Designing a minibinder against a halobacterial DNA methyltransferase

The target was methylated-DNA--[protein]-cysteine S-methyltransferase from Halobacteria, or possibly one domain of it.

Target sequence: MDEPFTVPTPGGTLTLDATWVAATPGEVREQAAEYDSGERTTFDVGVRYPDSFTGEVMRAMAAIPYGETRTYGDLADRLGTSPVAVGGACGRNPVPLVVPCHRVVGADGLRGFSGDGGVDQKRALLAHEGALPDAAESADGRDGTTRQLTLPDVE

Starting minibinder: SKFLKKFKSDFAVEDYWDRLAGQAEKKGATKEVKKKYDEVKALKDKKERVKLVKKYILELREWLKKNQ

Co-folded model of the target and the binder:
Amino acid sequence: MDEPFTVPTPGGTLTLDATWVAATPGEVREQAAEYDSGERTTFDVGVRYPDSFTGEVMRAMAAIPYGETRTYGDLADRLGTSPVAVGGACGRNPVPLVVPCHRVVGADGLRGFSGDGGVDQKRALLAHEGALPDAAESADGRDGTTRQLTLPDVE
Amino acid sequence: SKFLKKFKSDFAVEDYWDRLAGQAEKKGATKEVKKKYDEVKALKDKKERVKLVKKYILELREWLKKNQ
């Protein structure tokens, strides 16, 4: 990450790379605070998408509305690729929150999250958006194990 | 290999790997691709992960040539 900065979120701080946004860290941080308070559901921040497979997946993630989720398989079908490949690209998302990789989940659990707080932060973000079926219950496919790197298991 | 020298960063290597792996999976290599991902994921050292990914890029490129 070349130009890191932090923003507040319901699950703690997130680190983003300023290289990939067309706004200042201050502008992004202000909108993140509004999201955290419940006053904002969408970010008015330009994203510089890499001209790459990761960029294609980021564009697909960006289309997922606040309060909704998609599976890795849903995105894979849309993009003509595989769930495992989508999971890899999701983990490389340099601007979590602004590009909502937390809204991509496994068929039987949250799987991974590239943000600093891991799956617990992802759960907090989804709970904040009302996108969990039950905020007290989540099929935690993280198994929390060390074998769960930045690339989630996907189906 | 000369092909691997085209990559300017680890990001570019990993991005290309995911693209290739997705292509191979669509052509029926699902179990082999998942196995390779699991092996890369099991490595704790980033340099070793990138090195293994580069190896698998070359292998998967050859497989895709043969399975056009």
């Amino acid at each position: 990450m070349d130009e890191p900065f932090t923003v507040p979120t319901p699950g703690g701080t997130l680190t983003l790379d300023a290289t990939w946004v067309a706004a200042t860290p201050g502008e992004v941080r202000e909108q993140a605070a509004e999201y955290d308070s419940g006053e904002r559901t969408t970010f008015d921040v330009g994203v510089r998408y890499p001209d790459s497979f990761t960029g294609e997946v980021m564009r697909a993630m960006a289309a997922i509305p606040y309060g909704e989720t998609r599976t890795y398989g849903d995105l894979a079908d849309r993009l003509g690729t595989s769930p495992v490949a989508v999971g890899g690209a999701c983990g490389r998302n340099p601007v979590p929150l602004v590009v909502p990789c937390h809204r991509v989940v496994g068929a039987d659990g949250l799987r991974g999250f590239s943000g600093d707080g891991g799956v617990d932060q992802k759960r907090a973000l989804l709970a904040h958006e009302g996108a969990l079926p039950d905020a007290a219950e989540s099929a935690d496919g993280r198994d929390g194990t060390t074998r769960q790197l930045t690339l989630p298991d996907v189906e | 290999s000369k092909f691997l020298k085209k990559f300017k960063s680890d990001f570019a290597v990993e991005d290309y790997w995911d693209r290739l792996a997705g292509q191979a999976e669509k052509k029926g290599a699902t179990k082999e691709v998942k196995k390779k991902y699991d092996e890369v994921k099991a490595l704790k050292d980033k340099k070793e992960r990138v090195k293994l990914v580069k190896k698998y890029i070359l292998e998967l490129r050859e497989w895709l040539k043969k399975n056009q």

All the structures and binding effects described here were predicted by computation, and none was measured.

Trial 1. The binder mutation Y16E was predicted to weaken binding, so the starting design remained the parent. Y16, in the binder's second helix, made no steady contact with the target, yet with glutamate there the complex could not be modelled with confidence. Trading an aromatic ring for a charge may have disturbed the binder itself, but the contacts offered no explanation.

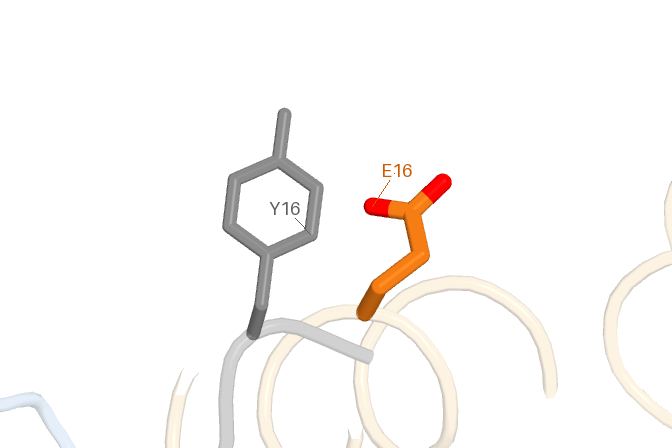
Y16E, with the old side chain in gray and the new one in orange; target residues, blue in these close-ups, are too distant to be drawn here. Each close-up shows one of several predicted models, with close polar atoms joined by dashes; the text goes by what most predictions agree on, which may be fewer bonds.

Trial 2. K26I, further along helix 2, ranked better and became the parent. The lysine had packed against G80 and T81 in a target loop. Isoleucine kept the contact with T81, while elsewhere the binder's D15 stopped packing on target S52. The gain therefore came without any new contact, and a compact hydrophobic side chain may simply have suited this loop better than a long, flexible, charged one.

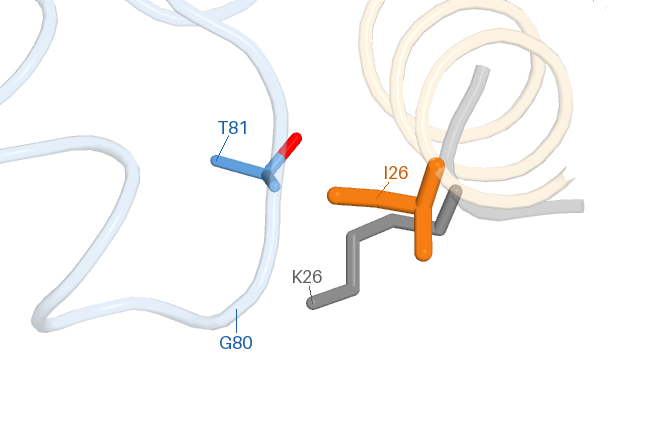
K26I beside target residues G80 and T81.

Trial 3. With F11E, the design was predicted to bind better, and the mutation was carried forward. The phenylalanine, early in helix 2, had rested on target T54 and R92, whereas the glutamate only grazed R92. Evidently the ring's packing was dispensable. A negative charge near the arginine may have been favorable, although no salt bridge between them appeared.

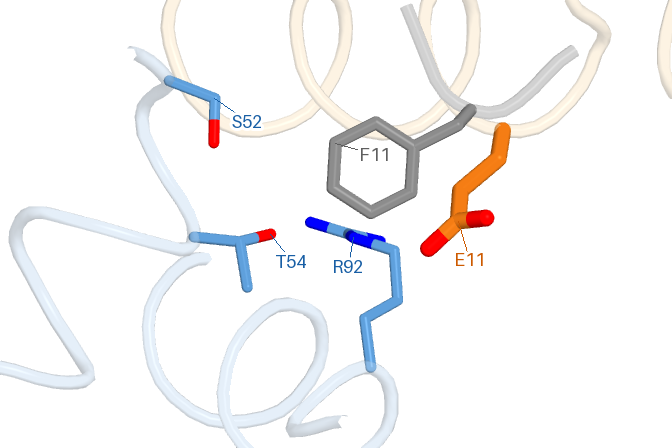
F11E with target residues S52, T54 and R92.

Trial 4. E11D, D15F and I26F together ranked far worse, and the parent stayed. No reliable binding arrangement emerged. In the parent, binder D15 hydrogen-bonded to the backbone of target F53 and T54, made a further hydrogen bond to T54, packed on F53 and formed a salt bridge with R92. A phenylalanine side chain could supply none of those polar interactions, making D15F a likely culprit. However, the shorter acid at binder position 11 and the bulky ring at 26 could also have contributed.

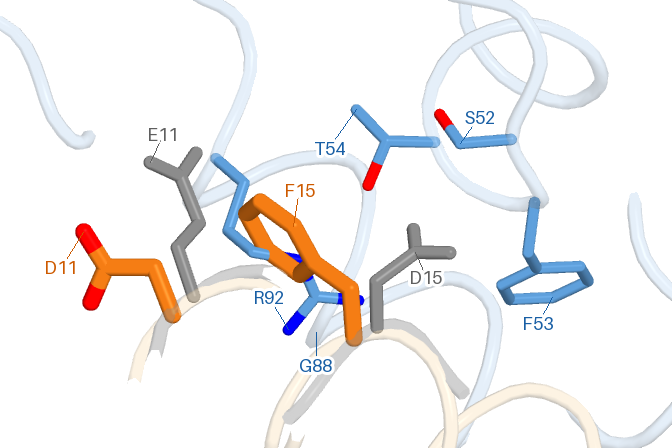
D15F and E11D, laid onto the parent's pose, near target S52, F53, T54, G88 and R92.

Trial 5. I26E was predicted to weaken binding greatly and was dropped. The parent's isoleucine lay against target G80 and T81, and with glutamate in its place the binder had no dependable position on the target. A carboxylate is costly to strip of water unless it finds a polar partner, which may be why it fared poorly at this packing site.

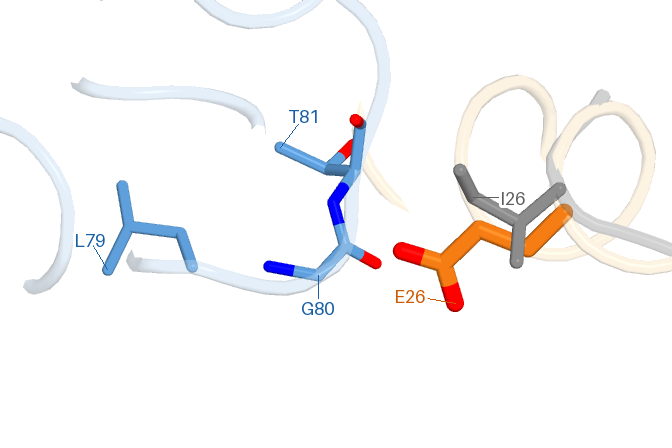
I26E, superimposed on the parent's pose, beside target L79, G80 and T81.

Trial 6. W17F ranked better, giving a new parent. Neither the tryptophan nor the phenylalanine at this helix 2 position touched the target consistently, so the contacts did not account for the gain. One possibility was that the smaller ring fitted better within the binder and helped hold the binding helix in place.

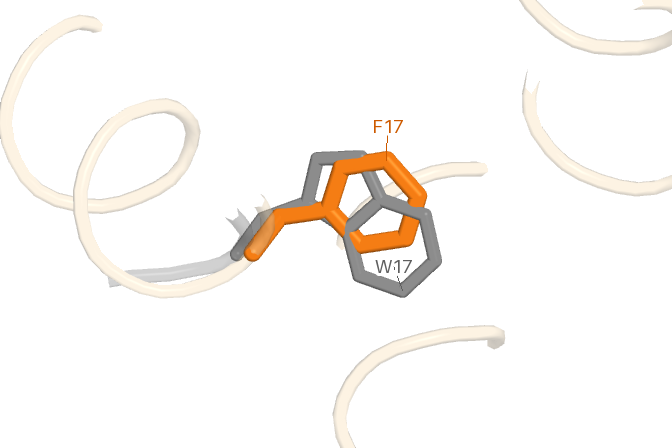
W17F, with no target residue near enough to be drawn.

Trial 7. S9T left predicted binding about the same and was not kept. This position lay in the binder loop preceding helix 2, and neither serine nor threonine had a lasting contact with the target. The binder shifted its placement on the target, but without any clear benefit or cost.

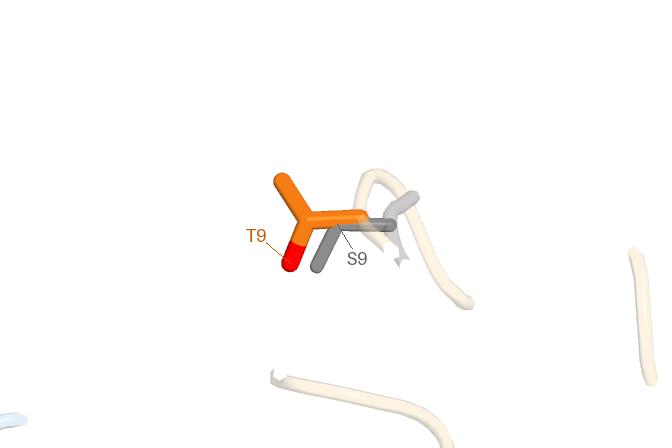
S9T, with no target residue within drawing distance.

Trial 8. The I26L variant was predicted to bind far worse, so isoleucine stayed. Leucine still packed on target T81, as isoleucine had, and it also reached G80. Those contacts did not explain so large a loss. The two side chains have the same size and similar hydrophobicity, but isoleucine branches closer to the backbone, which suggested that shape mattered here and that hydrophobic character alone was not enough.

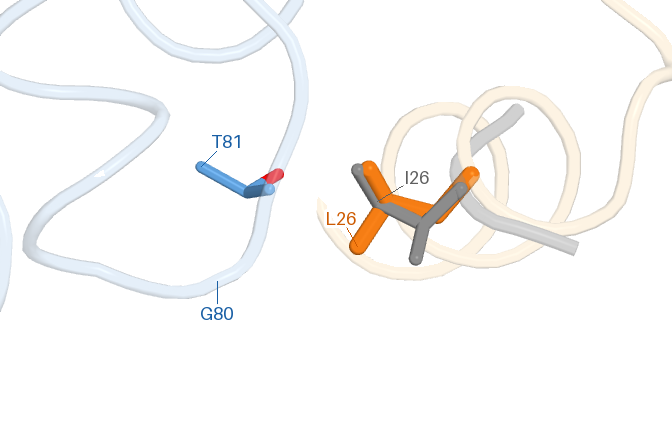
I26L next to target G80 and T81.

Trial 9. G22K ranked far worse and was discarded. The glycine, in helix 2, lightly brushed target T81, S82 and A85, and the lysine variant gave no trustworthy model of the complex. Glycine has no side chain and lets a helix approach another surface very closely. There was probably too little room at this spot for a long, charged residue.

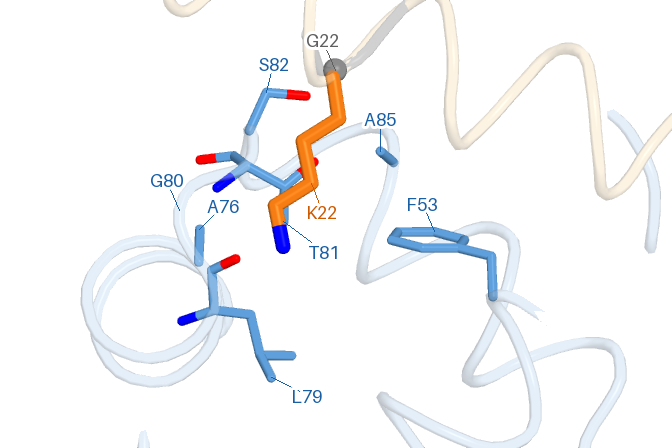
G22K, placed on the parent's pose, among target residues including F53, T81, S82 and A85.

Trial 10. E14L was predicted to weaken binding, and the parent was retained. The glutamate, in helix 2, had made only glancing contact with target R92 and T150. Leucine instead packed on V154, near the target's C-terminus, and the binder shifted position. The new hydrophobic contact brought no net benefit, perhaps because a polar side chain was better suited to the neighborhood of the arginine.

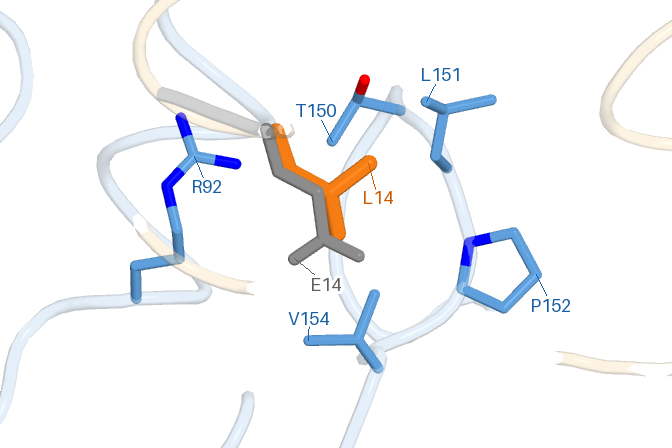
E14L with target R92, T150, L151, P152 and V154.

Trial 11. The combination of E14K, R19L and I26Q ranked far worse and was set aside. The binder could no longer be placed with confidence, and each mutation offered a possible reason. E14K put a positive charge near target R92. R19L removed an arginine that had packed on target F53 and formed a salt bridge with target E56. I26Q replaced the hydrophobic contact on target T81 with a polar amide. Their separate effects could not be told apart.

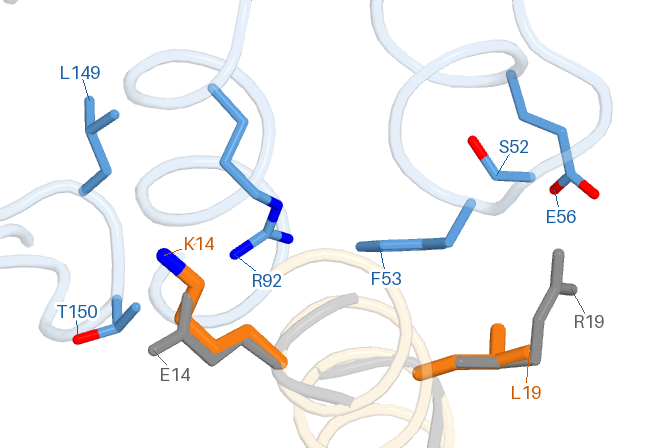
R19L and E14K, laid onto the parent's pose, near target residues including F53, E56, R92 and T150.

Trial 12. With K41Q, in helix 3, the design was predicted to bind far worse, so the lysine was kept. K41 had no steady contact with the target, yet the glutamine variant had no well-defined binding mode. The contacts left this unexplained. An effect on the binder's own structure, or the loss of a positive charge facing an acidic target, was conceivable.

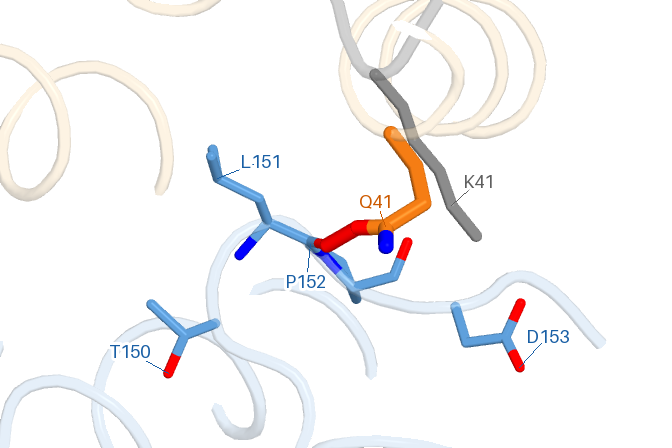
K41Q near target T150, L151, P152 and D153.

Trial 13. D15L, R19E and R49H, introduced together, ranked far worse and were not adopted. Again the predicted complex was unreliable. Leucine at binder position 15 could not reproduce the aspartate's hydrogen bonds to target F53 and T54 or its salt bridge with R92. R19E turned the partner of target E56 into a like charge, while R49, in binder helix 4, had no regular target contact to lose. The helix 2 mutations were the more plausible causes, though neither was isolated.

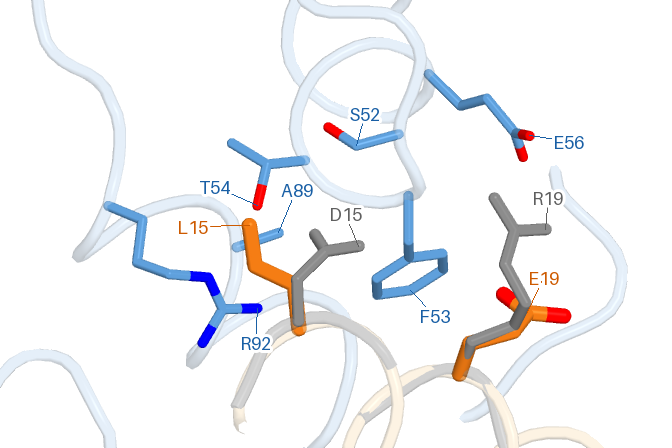
D15L and R19E, overlaid on the parent's pose, with target residues including F53, T54, E56 and R92.

Trial 14. S9T, Y16E and K36A together were predicted to strengthen binding, and all three entered the parent. None of these positions, in the loop, helix 2 and helix 3 respectively, contacted the target steadily before or after. The design even lost the salt bridge from binder R19 to target E56 and the hydrogen bond from binder E25 to target S82, so the contacts did not explain the gain. S9T alone had been neutral, and Y16E alone had ranked worse in the starting design. That did not establish K36A as the cause, because the mutations could have acted jointly and the parent had changed since the first trial.

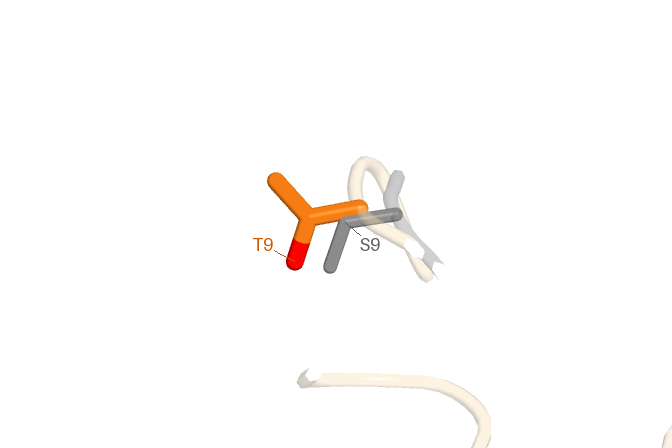
S9T, one of this trial's mutations, with no target residue close enough to show.

Trial 15. E14A, D18N and E25W as a set ranked far worse, leaving the parent unchanged. No convincing placement of the binder was found. Binder D18 had packed on target F53 and A85 and formed a salt bridge with R92, which a neutral asparagine could not maintain. E14A removed another negative charge near that arginine, and E25W put a large ring where glutamate had rested on target S82. Loss of the salt bridge was a reasonable suspect, but the trial could not single it out.

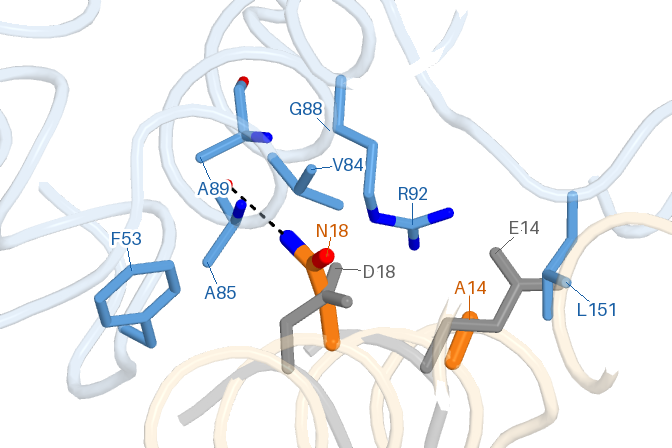
D18N and E14A with target residues including F53, A85, R92 and L151.

Trial 16. E14Q made little difference to predicted binding and was not carried forward. The glutamate had just reached target R92, whereas glutamine packed on target L151, and binder E11 gained packing against R92. The negative charge at position 14 thus seemed unnecessary. Considered alongside E14L, this suggested that a polar side chain of about this length was sufficient.

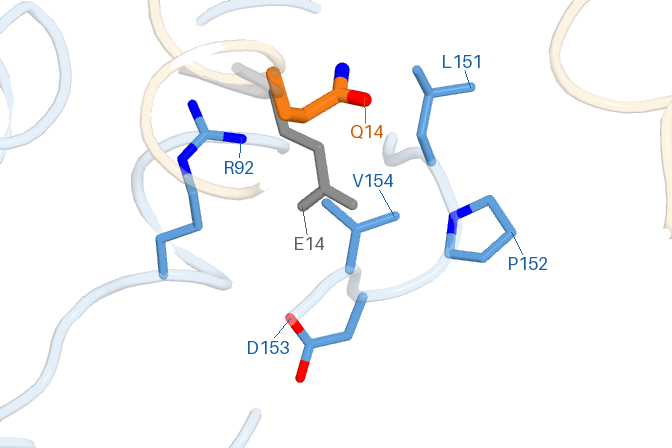
E14Q near target R92 and the stretch from L151 to V154.

Trial 17. D15Y was predicted to bind far worse, and the aspartate stayed. The variant yielded no credible complex, and this time the mutation at position 15 stood alone. Tyrosine can hydrogen-bond, but its hydroxyl sits at the end of a large, uncharged ring. It was unlikely to fit where the short carboxylate had engaged the backbone of target F53 and T54 and paired with R92.

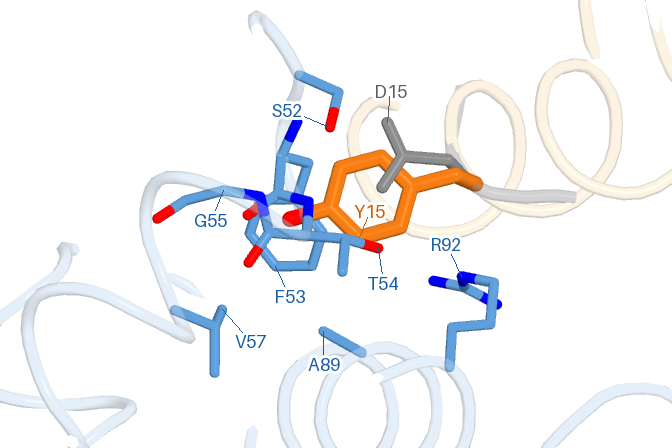
D15Y, laid onto the parent's pose, among target residues including F53, T54, A89 and R92.

Trial 18. R19K ranked about level with the parent, which kept its arginine. Both side chains packed on target F53, and the earlier salt bridge to target E56 was already absent from this parent. Lysine preserved the positive charge and a long aliphatic stem to lay against the ring, which probably explained why the exchange was tolerated.

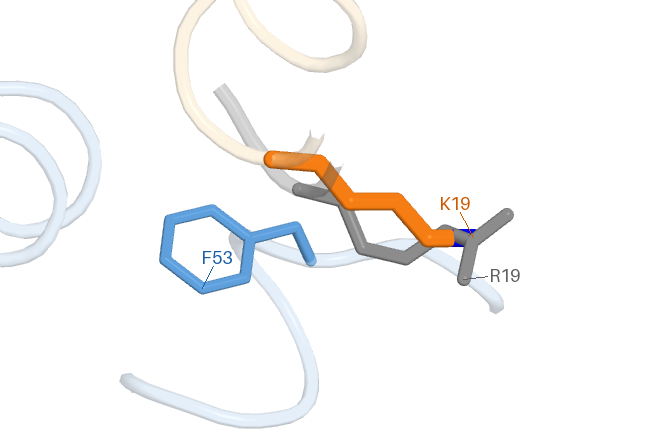
R19K against target F53.

Trial 19. D15N was predicted to weaken binding severely and was rejected. Asparagine is close to aspartate in size and can still hydrogen-bond, yet the binder had no secure placement with it. The amide lacks the charge to pair with target R92, and it replaces an accepting oxygen with a donor group, a poorer match for the backbone of target F53 and T54. This suggested that the site needed the carboxylate itself.

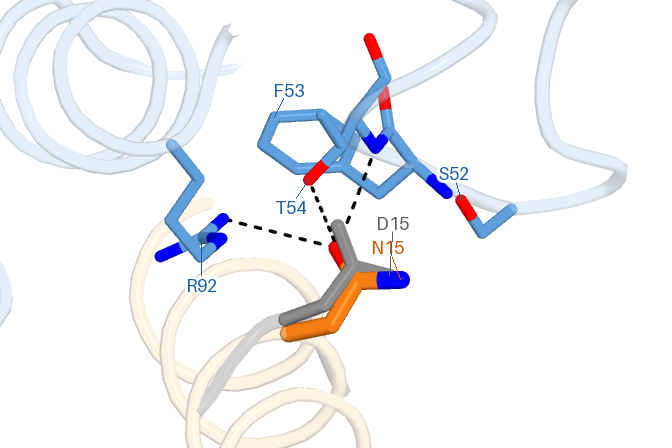
D15N with target S52, F53, T54 and R92.

The best design overall was the parent established in trial 14, carrying S9T, F11E, Y16E, W17F, K26I and K36A. It ranked far better than the starting design, and its interface was predicted with confidence.

Final sequence: SKFLKKFKTDEAVEDEFDRLAGQAEIKGATKEVKKAYDEVKALKDKKERVKLVKKYILELREWLKKNQ

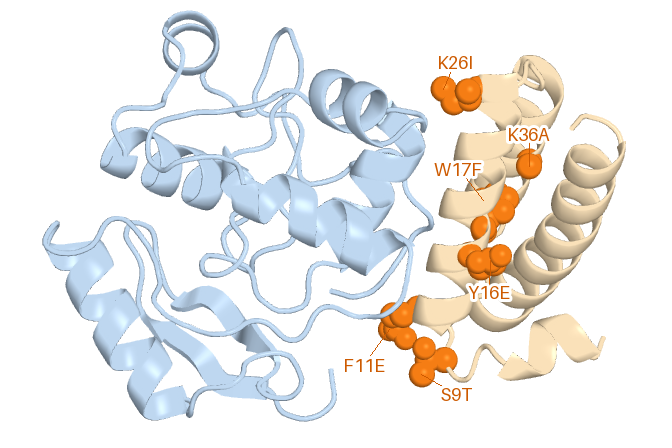
The whole final complex, with the target in pale blue, the binder in pale orange and the side chains that differ from the start as orange spheres.

For this target, the predictions favored a binder helix anchored by a short acid. Binder D15 hydrogen-bonded to target F53 and T54 and paired with R92, and every variant that replaced it ranked far worse. Binder D18 also paired with R92 while packing on F53 and A85, so it appeared worth keeping, although it was never mutated alone. Binder position 19 accepted arginine or lysine against target F53. Further along, the predictions favored glycine over lysine at binder position 22 and specifically isoleucine at 26, against target T81. Binder E25 on target S82 and binder Y37 on target V84 completed the interface, though neither was tested individually.

At the edge of the site, glutamate was preferred to phenylalanine at binder position 11, and glutamate or glutamine to leucine at 14. The changes to avoid were removing the carboxylate at 15, crowding position 22, and substituting even a similar hydrophobic residue at 26. Binder positions without steady target contacts also mattered, with the predictions favoring phenylalanine over tryptophan at 17 and lysine over glutamine at 41.